Scientist: What surface does this minibinder cover on the very short patch repair endonuclease of Bifidobacterium choloepi?

The target is: MTPEDRSRLMATIKSRNTKPEVFVRHLLWHAGYRYGLKSRLPGHPDLYLRKYHTAIFVNGCFWHRHPGCKMATSPKSNVEFWTAKFTANTARDRRVHDELRNEHHVRVIVIWECTIRRAMRRTDTESASALLASLEDFLTNPDSTGDYLEL

The starting binder is: SRRFIEEDEEWLEKEIQEDYNYYKYLKKKKAKGKASKGEMEDIAILEELLAEDLEELEETEELLRQ

The predicted pose of the binder on its target:
């Protein structure tokens, strides 16, 4: 891709808006947790909690292929292209998580989009409380919760 | 490690190029009125994907520049 192509593409494509990321930031911030949004870590985690040596990834269910999830639909056109694309993306996810855990000694949380959207429902305060409790248990009990959590 | 970041940059560049090539093909097909409904959906998905991948590439390039 030439610089001219890259500039033209950026001018014509829509910015991604991830309200689930903002929700997770607010949930943790209001609970008293502090984090950086920019880190020098592989995979560019959405949040990094330095005090807890923990990176958080907010994964879109479609793109990161959440198993068994209604939001992880499969495009019907050009199946070969999309199959290869999803395979490559899930393999990269694994490589990034392994690099963080093994080479950087950073604990990893993955929060699926669907989990966050349930917590965002104003009529389902139990889901938001359960999400926060799961995060707090992992963050504050490292000796019993290991180094990888998937919600 | 710097090696991991360099390999990841190369991976992102390859992925973006593949996505962009397919995107250009579909945009030309749409302009001729020949894109199917599924191909129109692919265009929308590719636009979101390209936006995310380009942002990630820029962040990775920044890491390598120190």
């Amino acid at each position: 891709m030439t610089p001219e192509d890259r500039s033209r593409l950026m001018a014509t494509i829509k910015s991604r808006n991830t309200k689930p990321e903002v929700f997770v930031r607010h949930l943790l911030w209001h609970a008293g947790y502090r984090y950086g949004l920019k880190s020098r870590l592989p995979g560019h985690p959405d949040l990094y909690l330095r005090k807890y040596h923990t990176a958080i990834f907010v994964n879109g269910c479609f793109w990161h292929r959440h198993p068994g999830c209604k939001m992880a639909t499969s495009p019907k056109s050009n199946v070969e292209f999309w199959t290869a694309k999803f395979t490559a993306n899930t393999a990269r996810d694994r490589r990034v998580h392994d690099e963080l855990r093994n080479e950087h000694h950073v604990r990893v949380i993955v929060i699926w989009e669907c989990t966050i959207r349930r917590a965002m429902r104003r009529t389902d305060t139990e889901s938001a409380s359960a999400l926060l409790a799961s995060l707090e248990d992992f963050l504050t009990n490292p000796d019993s919760t290991g180094d990888y959590l998937e919600l | 490690s710097r090696r991991f970041i360099e390999e990841d940059e190369e991976w992102l560049e390859k992925e973006i190029q593949e996505d962009y090539n397919y995107y250009k093909y579909l945009k030309k097909k749409k302009a001729k009125g020949k894109a199917s409904k599924g191909e129109m959906e692919d265009i929308a998905i590719l636009e979101e994907l390209l936006a995310e991948d380009l942002e990630e590439l820029e962040e990775t390039e920044e890491l390598l520049r120190q």

Colleague: It covers hydrophobic patches interspersed with basic side chains. The binder's first helix runs past the target's Pro42, Arg92 and Lys85, while its second meets the target's Phe62, Trp63 and Trp82, then Leu9, Ile13 and His44. All structures and outcomes here are computed, with no experiment behind them. Each step edits the incumbent, the best binder so far.

Scientist: What happens with Phe4 to Ile and Leu50 to Phe?

Colleague: They are expected to reduce affinity. Phe4, in the first helix, lies against the target's Pro42, Arg95, Val96 and Glu99, whereas the smaller Ile reaches only Glu99. Position 50 trades target Leu9 for Ile13, and the binder shifts.

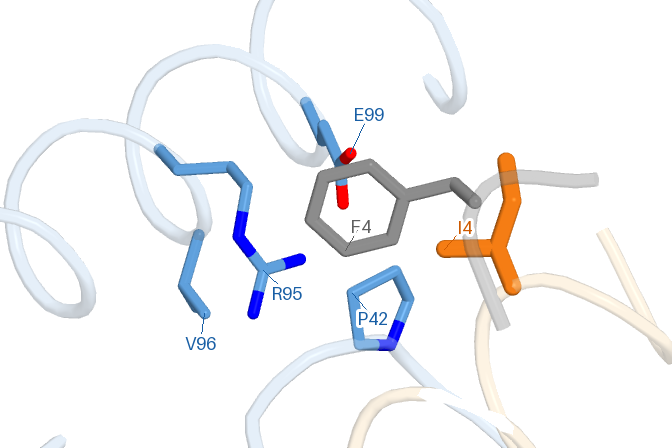
Phe4 to Ile near target Pro42, Arg95, Val96 and Glu99, with the old side chain gray, the new orange and target residues blue. These views use one predicted model apiece and draw its polar contacts as dashes; a bond that most other predictions lack is treated as absent in the text.

Scientist: And Asp19 to Lys with Leu46 to Arg?

Colleague: Expect sharply reduced affinity, with no reliable placement of the binder. Asp19 pairs with target Lys85, and Leu46 covers target Phe81 and Trp82. Positive charges plausibly suit neither setting.

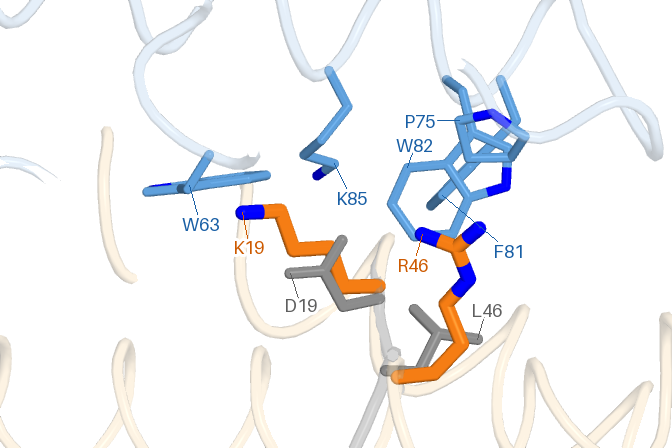
Leu46 to Arg and Asp19 to Lys, overlaid on the incumbent's pose near target Phe81, Trp82 and Lys85.

Scientist: What about Ala51 to Asp and Gln66 to Tyr?

Colleague: This step is expected to reduce affinity greatly. Position 51 still meets target Ile13, and the binder's tip still grazes target Arg40. A carboxylate against a hydrophobic side chain may be costly, and binder Phe4 also loses some contacts.

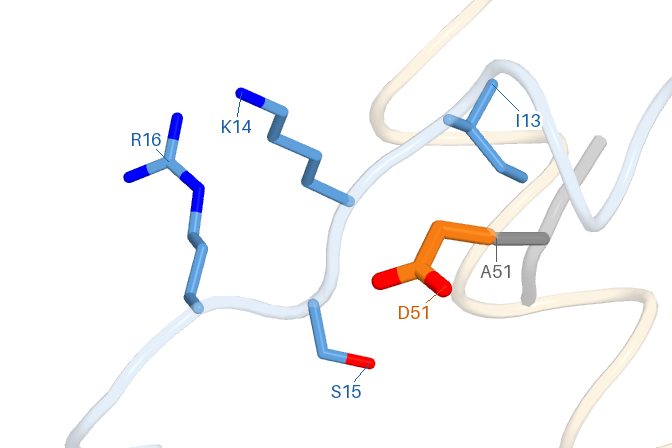
Ala51 to Asp near target Ile13 and Arg16.

Scientist: Trp11 to Tyr, with Asp42 to Ser?

Colleague: A large reduction in affinity is predicted. The smaller ring keeps target Arg92 but loses Ala88. Ser preserves the hydrogen bonds to target Ser77 and Trp82 without resting against the latter, so lost packing may matter at both sites.

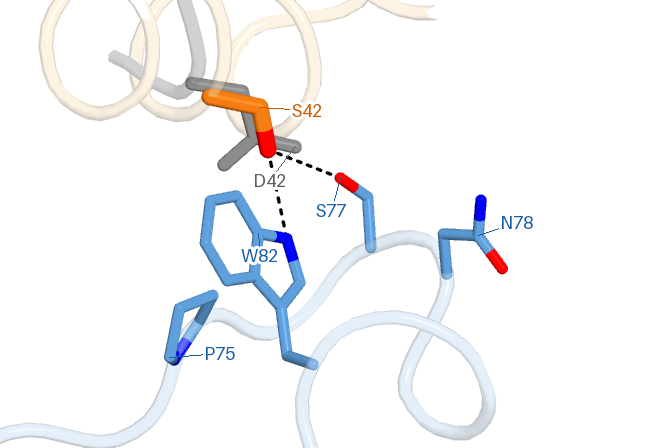
Asp42 to Ser near target Ser77 and Trp82.

Scientist: How do Leu46 to Ile and Leu49 to Pro fare?

Colleague: They are expected to reduce affinity. In the second helix, position 46 loses target Phe81 and position 49 loses target Lys85. Proline may also distort that helix.

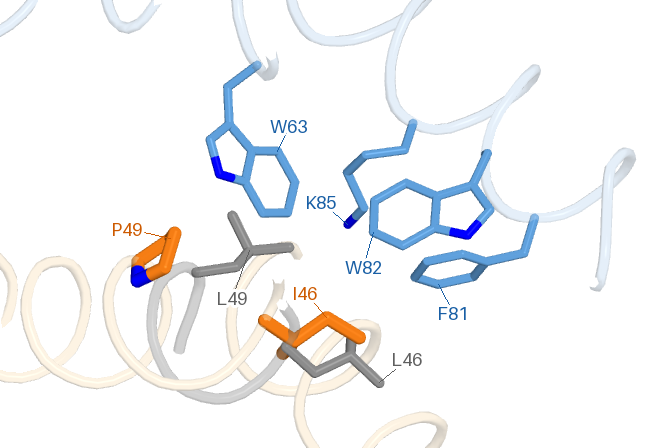
Leu46 to Ile and Leu49 to Pro near target Trp63, Phe81, Trp82 and Lys85.

Scientist: And Ala51 to Gly with Glu55 to Tyr?

Colleague: These are expected to enhance affinity, and both enter the incumbent. Glu55 has no lasting partner, whereas Tyr lies against target Ile13 and Arg16. Gly loosens position 51's contact with that isoleucine. The ring plausibly buries more surface, though the edits aren't separated.

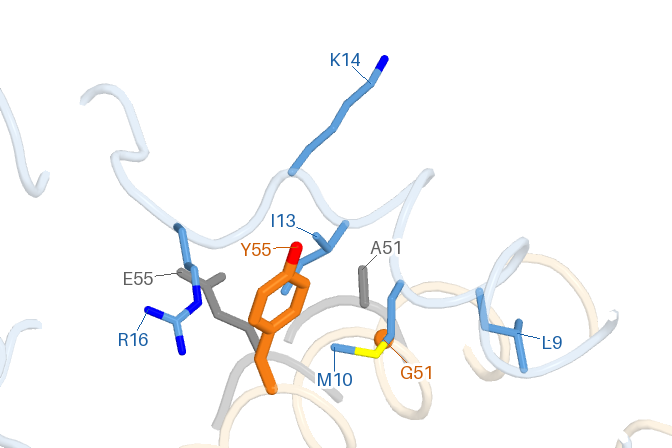
Glu55 to Tyr and Ala51 to Gly near target Leu9, Ile13 and Arg16.

Scientist: What follows from Leu49 to Phe and Tyr55 to Val?

Colleague: Predicted affinity is about unchanged, so the incumbent stays. Phe keeps target Trp63 and exchanges Lys85 for Phe62, while Val keeps target Ile13 but loses Arg16. A gain and a loss may cancel.

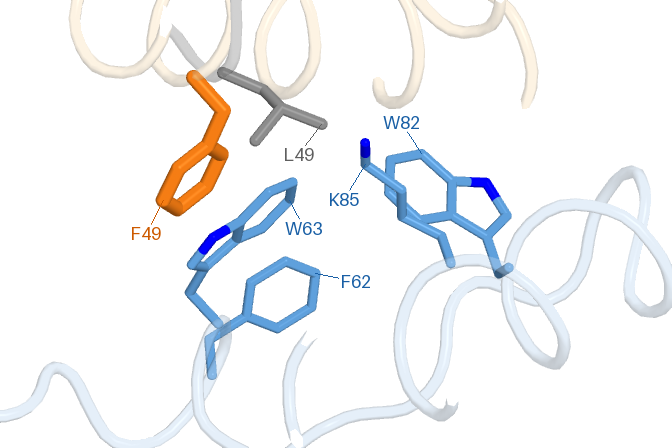
Leu49 to Phe near target Phe62, Trp63 and Lys85.

Scientist: Gly38 to Ala, with Leu63 to Ile?

Colleague: The pair is expected to reduce affinity severely, leaving the binding arrangement uncertain. At opposite ends of the second helix, Gly38 skims target Ser77 and Leu63 rests on target Arg40 and His44. Those contacts don't explain so large an effect.

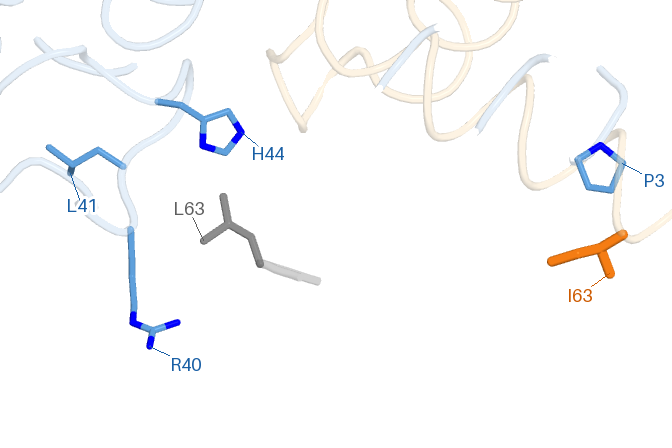
Leu63 to Ile, overlaid on the incumbent's pose near target Arg40 and His44.

Scientist: What about Leu54 to Val and Gln66 to Glu?

Colleague: Expected affinity is greatly reduced, and no dependable complex emerges. Leu54 sits among the target's Met1, Arg6 and Met10, while Gln66 hydrogen-bonds to target Arg40. Valine, shorter and less suited to helices, may fill that space poorly.

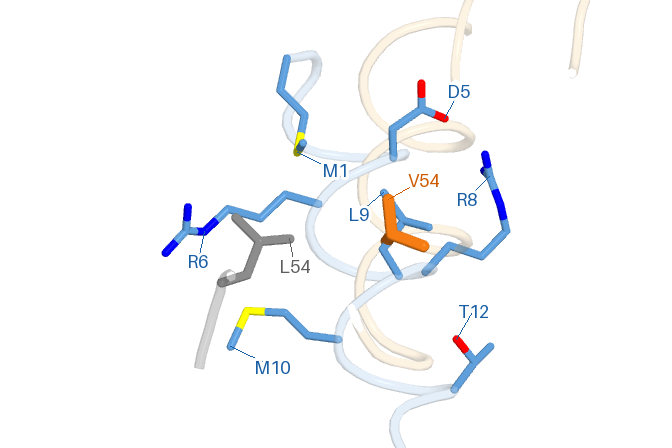
Leu54 to Val, overlaid on the incumbent's pose near target Met1, Arg6 and Met10.

Scientist: And Ile45 to Gln with Tyr55 to Pro?

Colleague: They are expected to reduce affinity steeply, with no trustworthy pose. Ile45 contacts the target's Phe62, Trp63 and Trp82, probably a poor home for a polar amide. Proline removes the ring covering target Ile13 and may kink the helix.

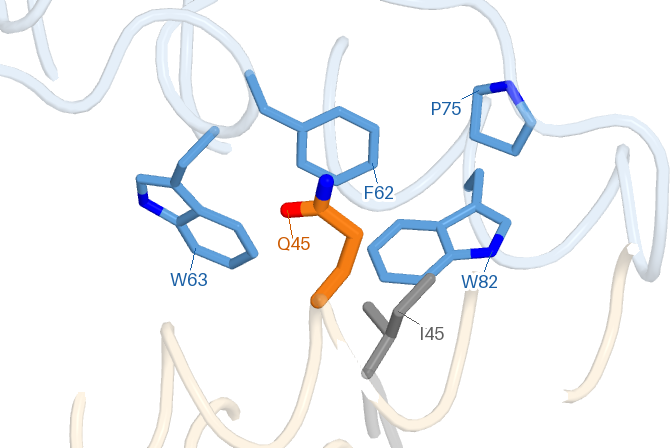
Ile45 to Gln near target Phe62, Trp63 and Trp82.

Scientist: How about Ile5 to Phe and Glu59 to Leu?

Colleague: This step is expected to enhance affinity, giving a new incumbent. Phe retains target Pro42 and adds Leu41. Leu gives up a salt bridge to target Lys38 but stays against His44. More hydrophobic cover for this target loop may explain the gain.

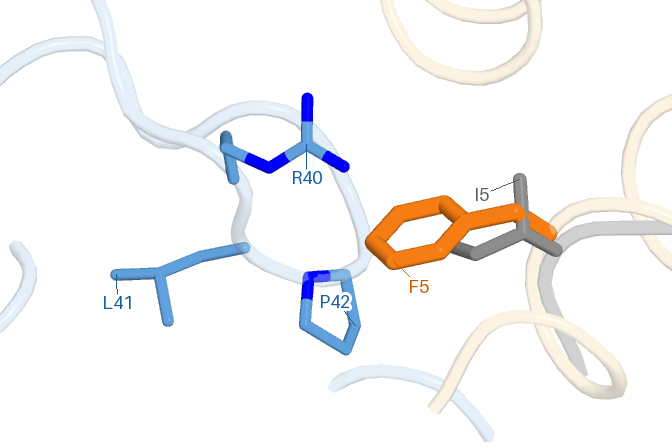
Ile5 to Phe near target Arg40, Leu41 and Pro42.

Scientist: Asp8 to Val, with Leu63 to His?

Colleague: Expect much reduced affinity, and a binder that can't be placed confidently. Val cannot keep Asp8's salt bridge to target Arg92, and His may fit against target Arg40 less well than Leu.

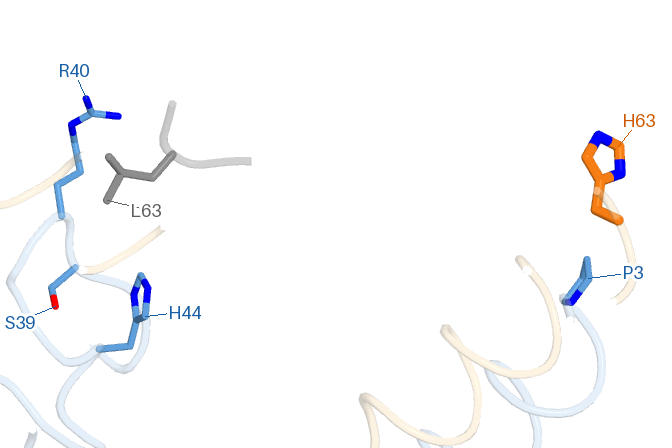
Leu63 to His, overlaid on the incumbent's pose near target Arg40 and His44.

Scientist: What do Glu56 to Gln and Leu63 to Val do?

Colleague: They are expected to reduce affinity drastically, leaving the pose unresolved. Glu56 lies on target His44 and pairs with Arg92. Gln lacks that charge, and Val shortens the side chain meeting target Arg40, so either could be responsible.

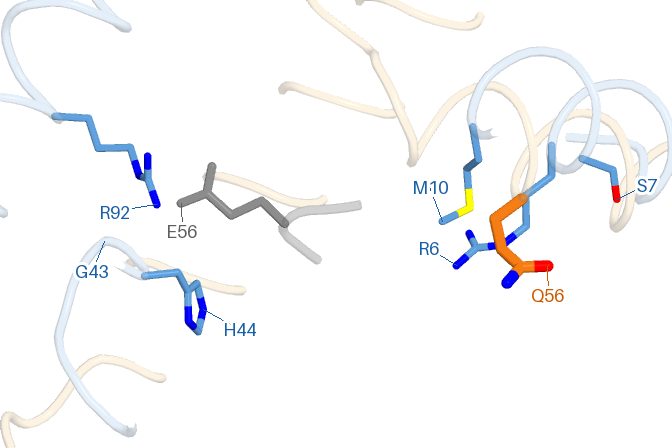
Glu56 to Gln, overlaid on the incumbent's pose near target His44 and Arg92.

Scientist: And Glu48 to Asn with Gln66 to Glu?

Colleague: Affinity is expected to hold roughly level, and neither edit is kept. Position 48 makes only glancing contact either way, while Glu66 replaces a hydrogen bond to target Arg40 with a salt bridge. That tolerance hints that binder Val54 drives the earlier loss involving Glu66.

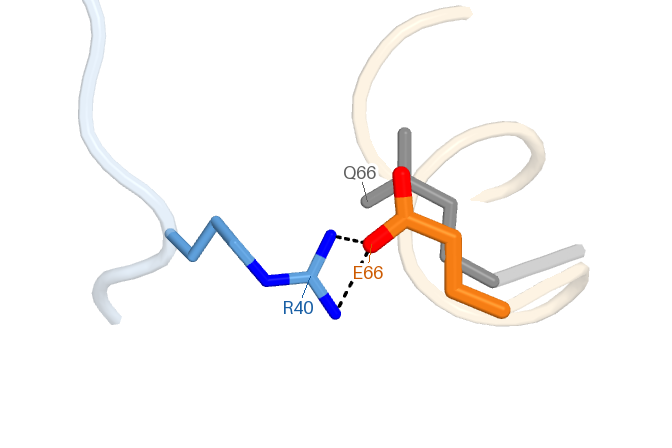
Gln66 to Glu near target Arg40.

Scientist: What about Ile45 to Tyr and Glu52 to Met?

Colleague: Enhanced affinity is expected, and the incumbent takes both. Tyr keeps target Phe62 and Trp82, exchanging Trp63 for Pro75. Where Glu52 only brushes target Ile13, Met settles against it and Trp63. Together they seem to cover this hydrophobic patch more fully. Binder Tyr23 and Glu48 also gain hydrogen bonds.

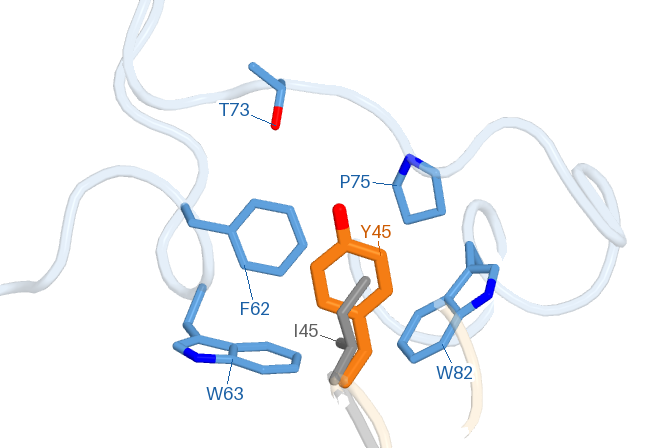
Ile45 to Tyr near target Phe62, Trp63, Pro75 and Trp82.

Scientist: Asp19 to Ser, with Gly38 to Asp?

Colleague: These are expected to reduce affinity heavily, with no convincing complex. Ser removes a charged partner of target Lys85, and Asp may crowd the approach to target Ser77.

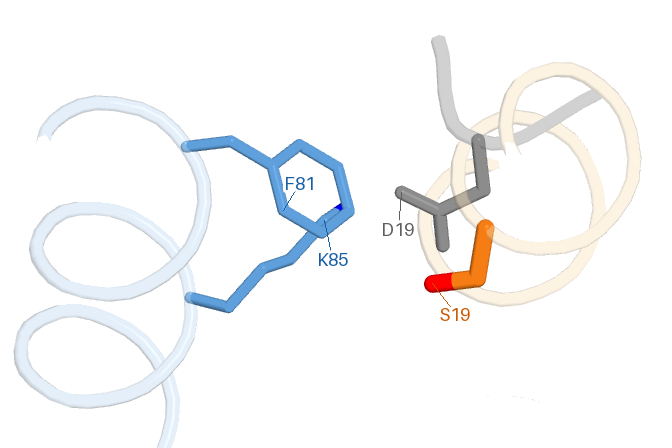
Asp19 to Ser near target Phe81 and Lys85.

Scientist: And Lys24 to Glu with Leu54 to Ile?

Colleague: Predicted affinity hardly moves, so the incumbent stands. Position 24 loses only a faint contact with target Asp5. Ile loses target Leu9 but retains Met1, Arg6 and Met10, apparently enough packing.

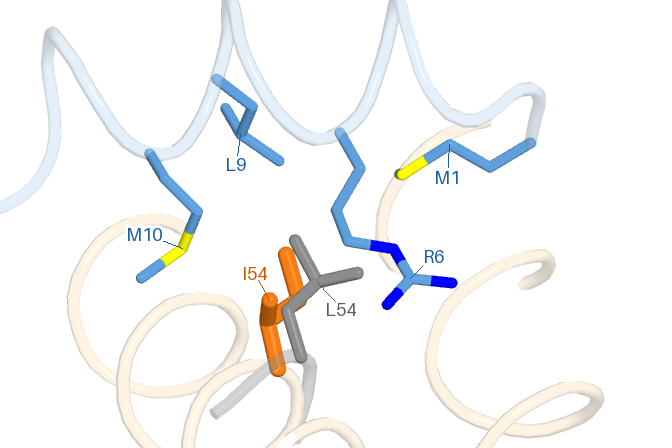
Leu54 to Ile near target Met1, Arg6, Leu9 and Met10.

Scientist: Which design is best overall?

Colleague: The incumbent carrying Phe5, Tyr45, Gly51, Met52, Tyr55 and Leu59. Its interface is confidently modelled, and the edits together are expected to enhance affinity greatly over the start.

Its sequence is: SRRFFEEDEEWLEKEIQEDYNYYKYLKKKKAKGKASKGEMEDIAYLEELLGMDLYELELTEELLRQ

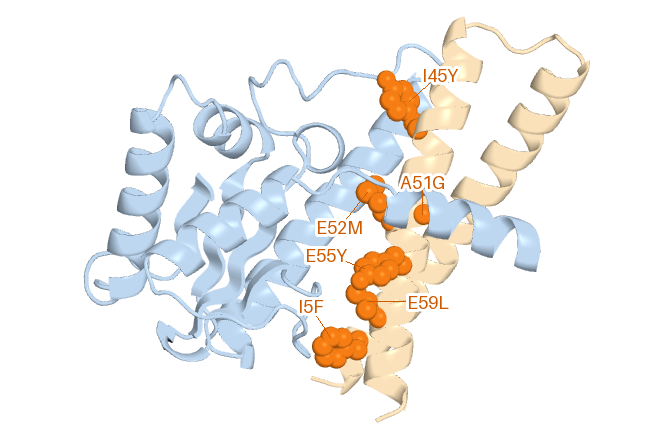
The final complex, with the target pale blue, the binder pale orange and side chains differing from the start as orange spheres.

Scientist: So what does this target want from a binder?

Colleague: The predictions favor broad hydrophobic coverage, though paired edits leave individual contributions uncertain. That means aromatics at binder positions 4 and 5 around target Pro42, and Trp11 against target Ala88. It also means bulky, largely nonpolar side chains at 45, 46, 49 and 52 over the target's aromatic patch, at 54 and 55 along target Met10 and Ile13, and at 59 by target His44.

They also favor keeping acids at binder positions 8 and 56 for target Arg92, at 19 for target Lys85, and at 42 for hydrogen bonds to target Ser77 and Trp82. Binder Gly38 and Leu63 seem best left alone. The predictions argue against prolines in the second helix, shrinking well-packed side chains, and putting charged or small polar groups in place of hydrophobic contacts.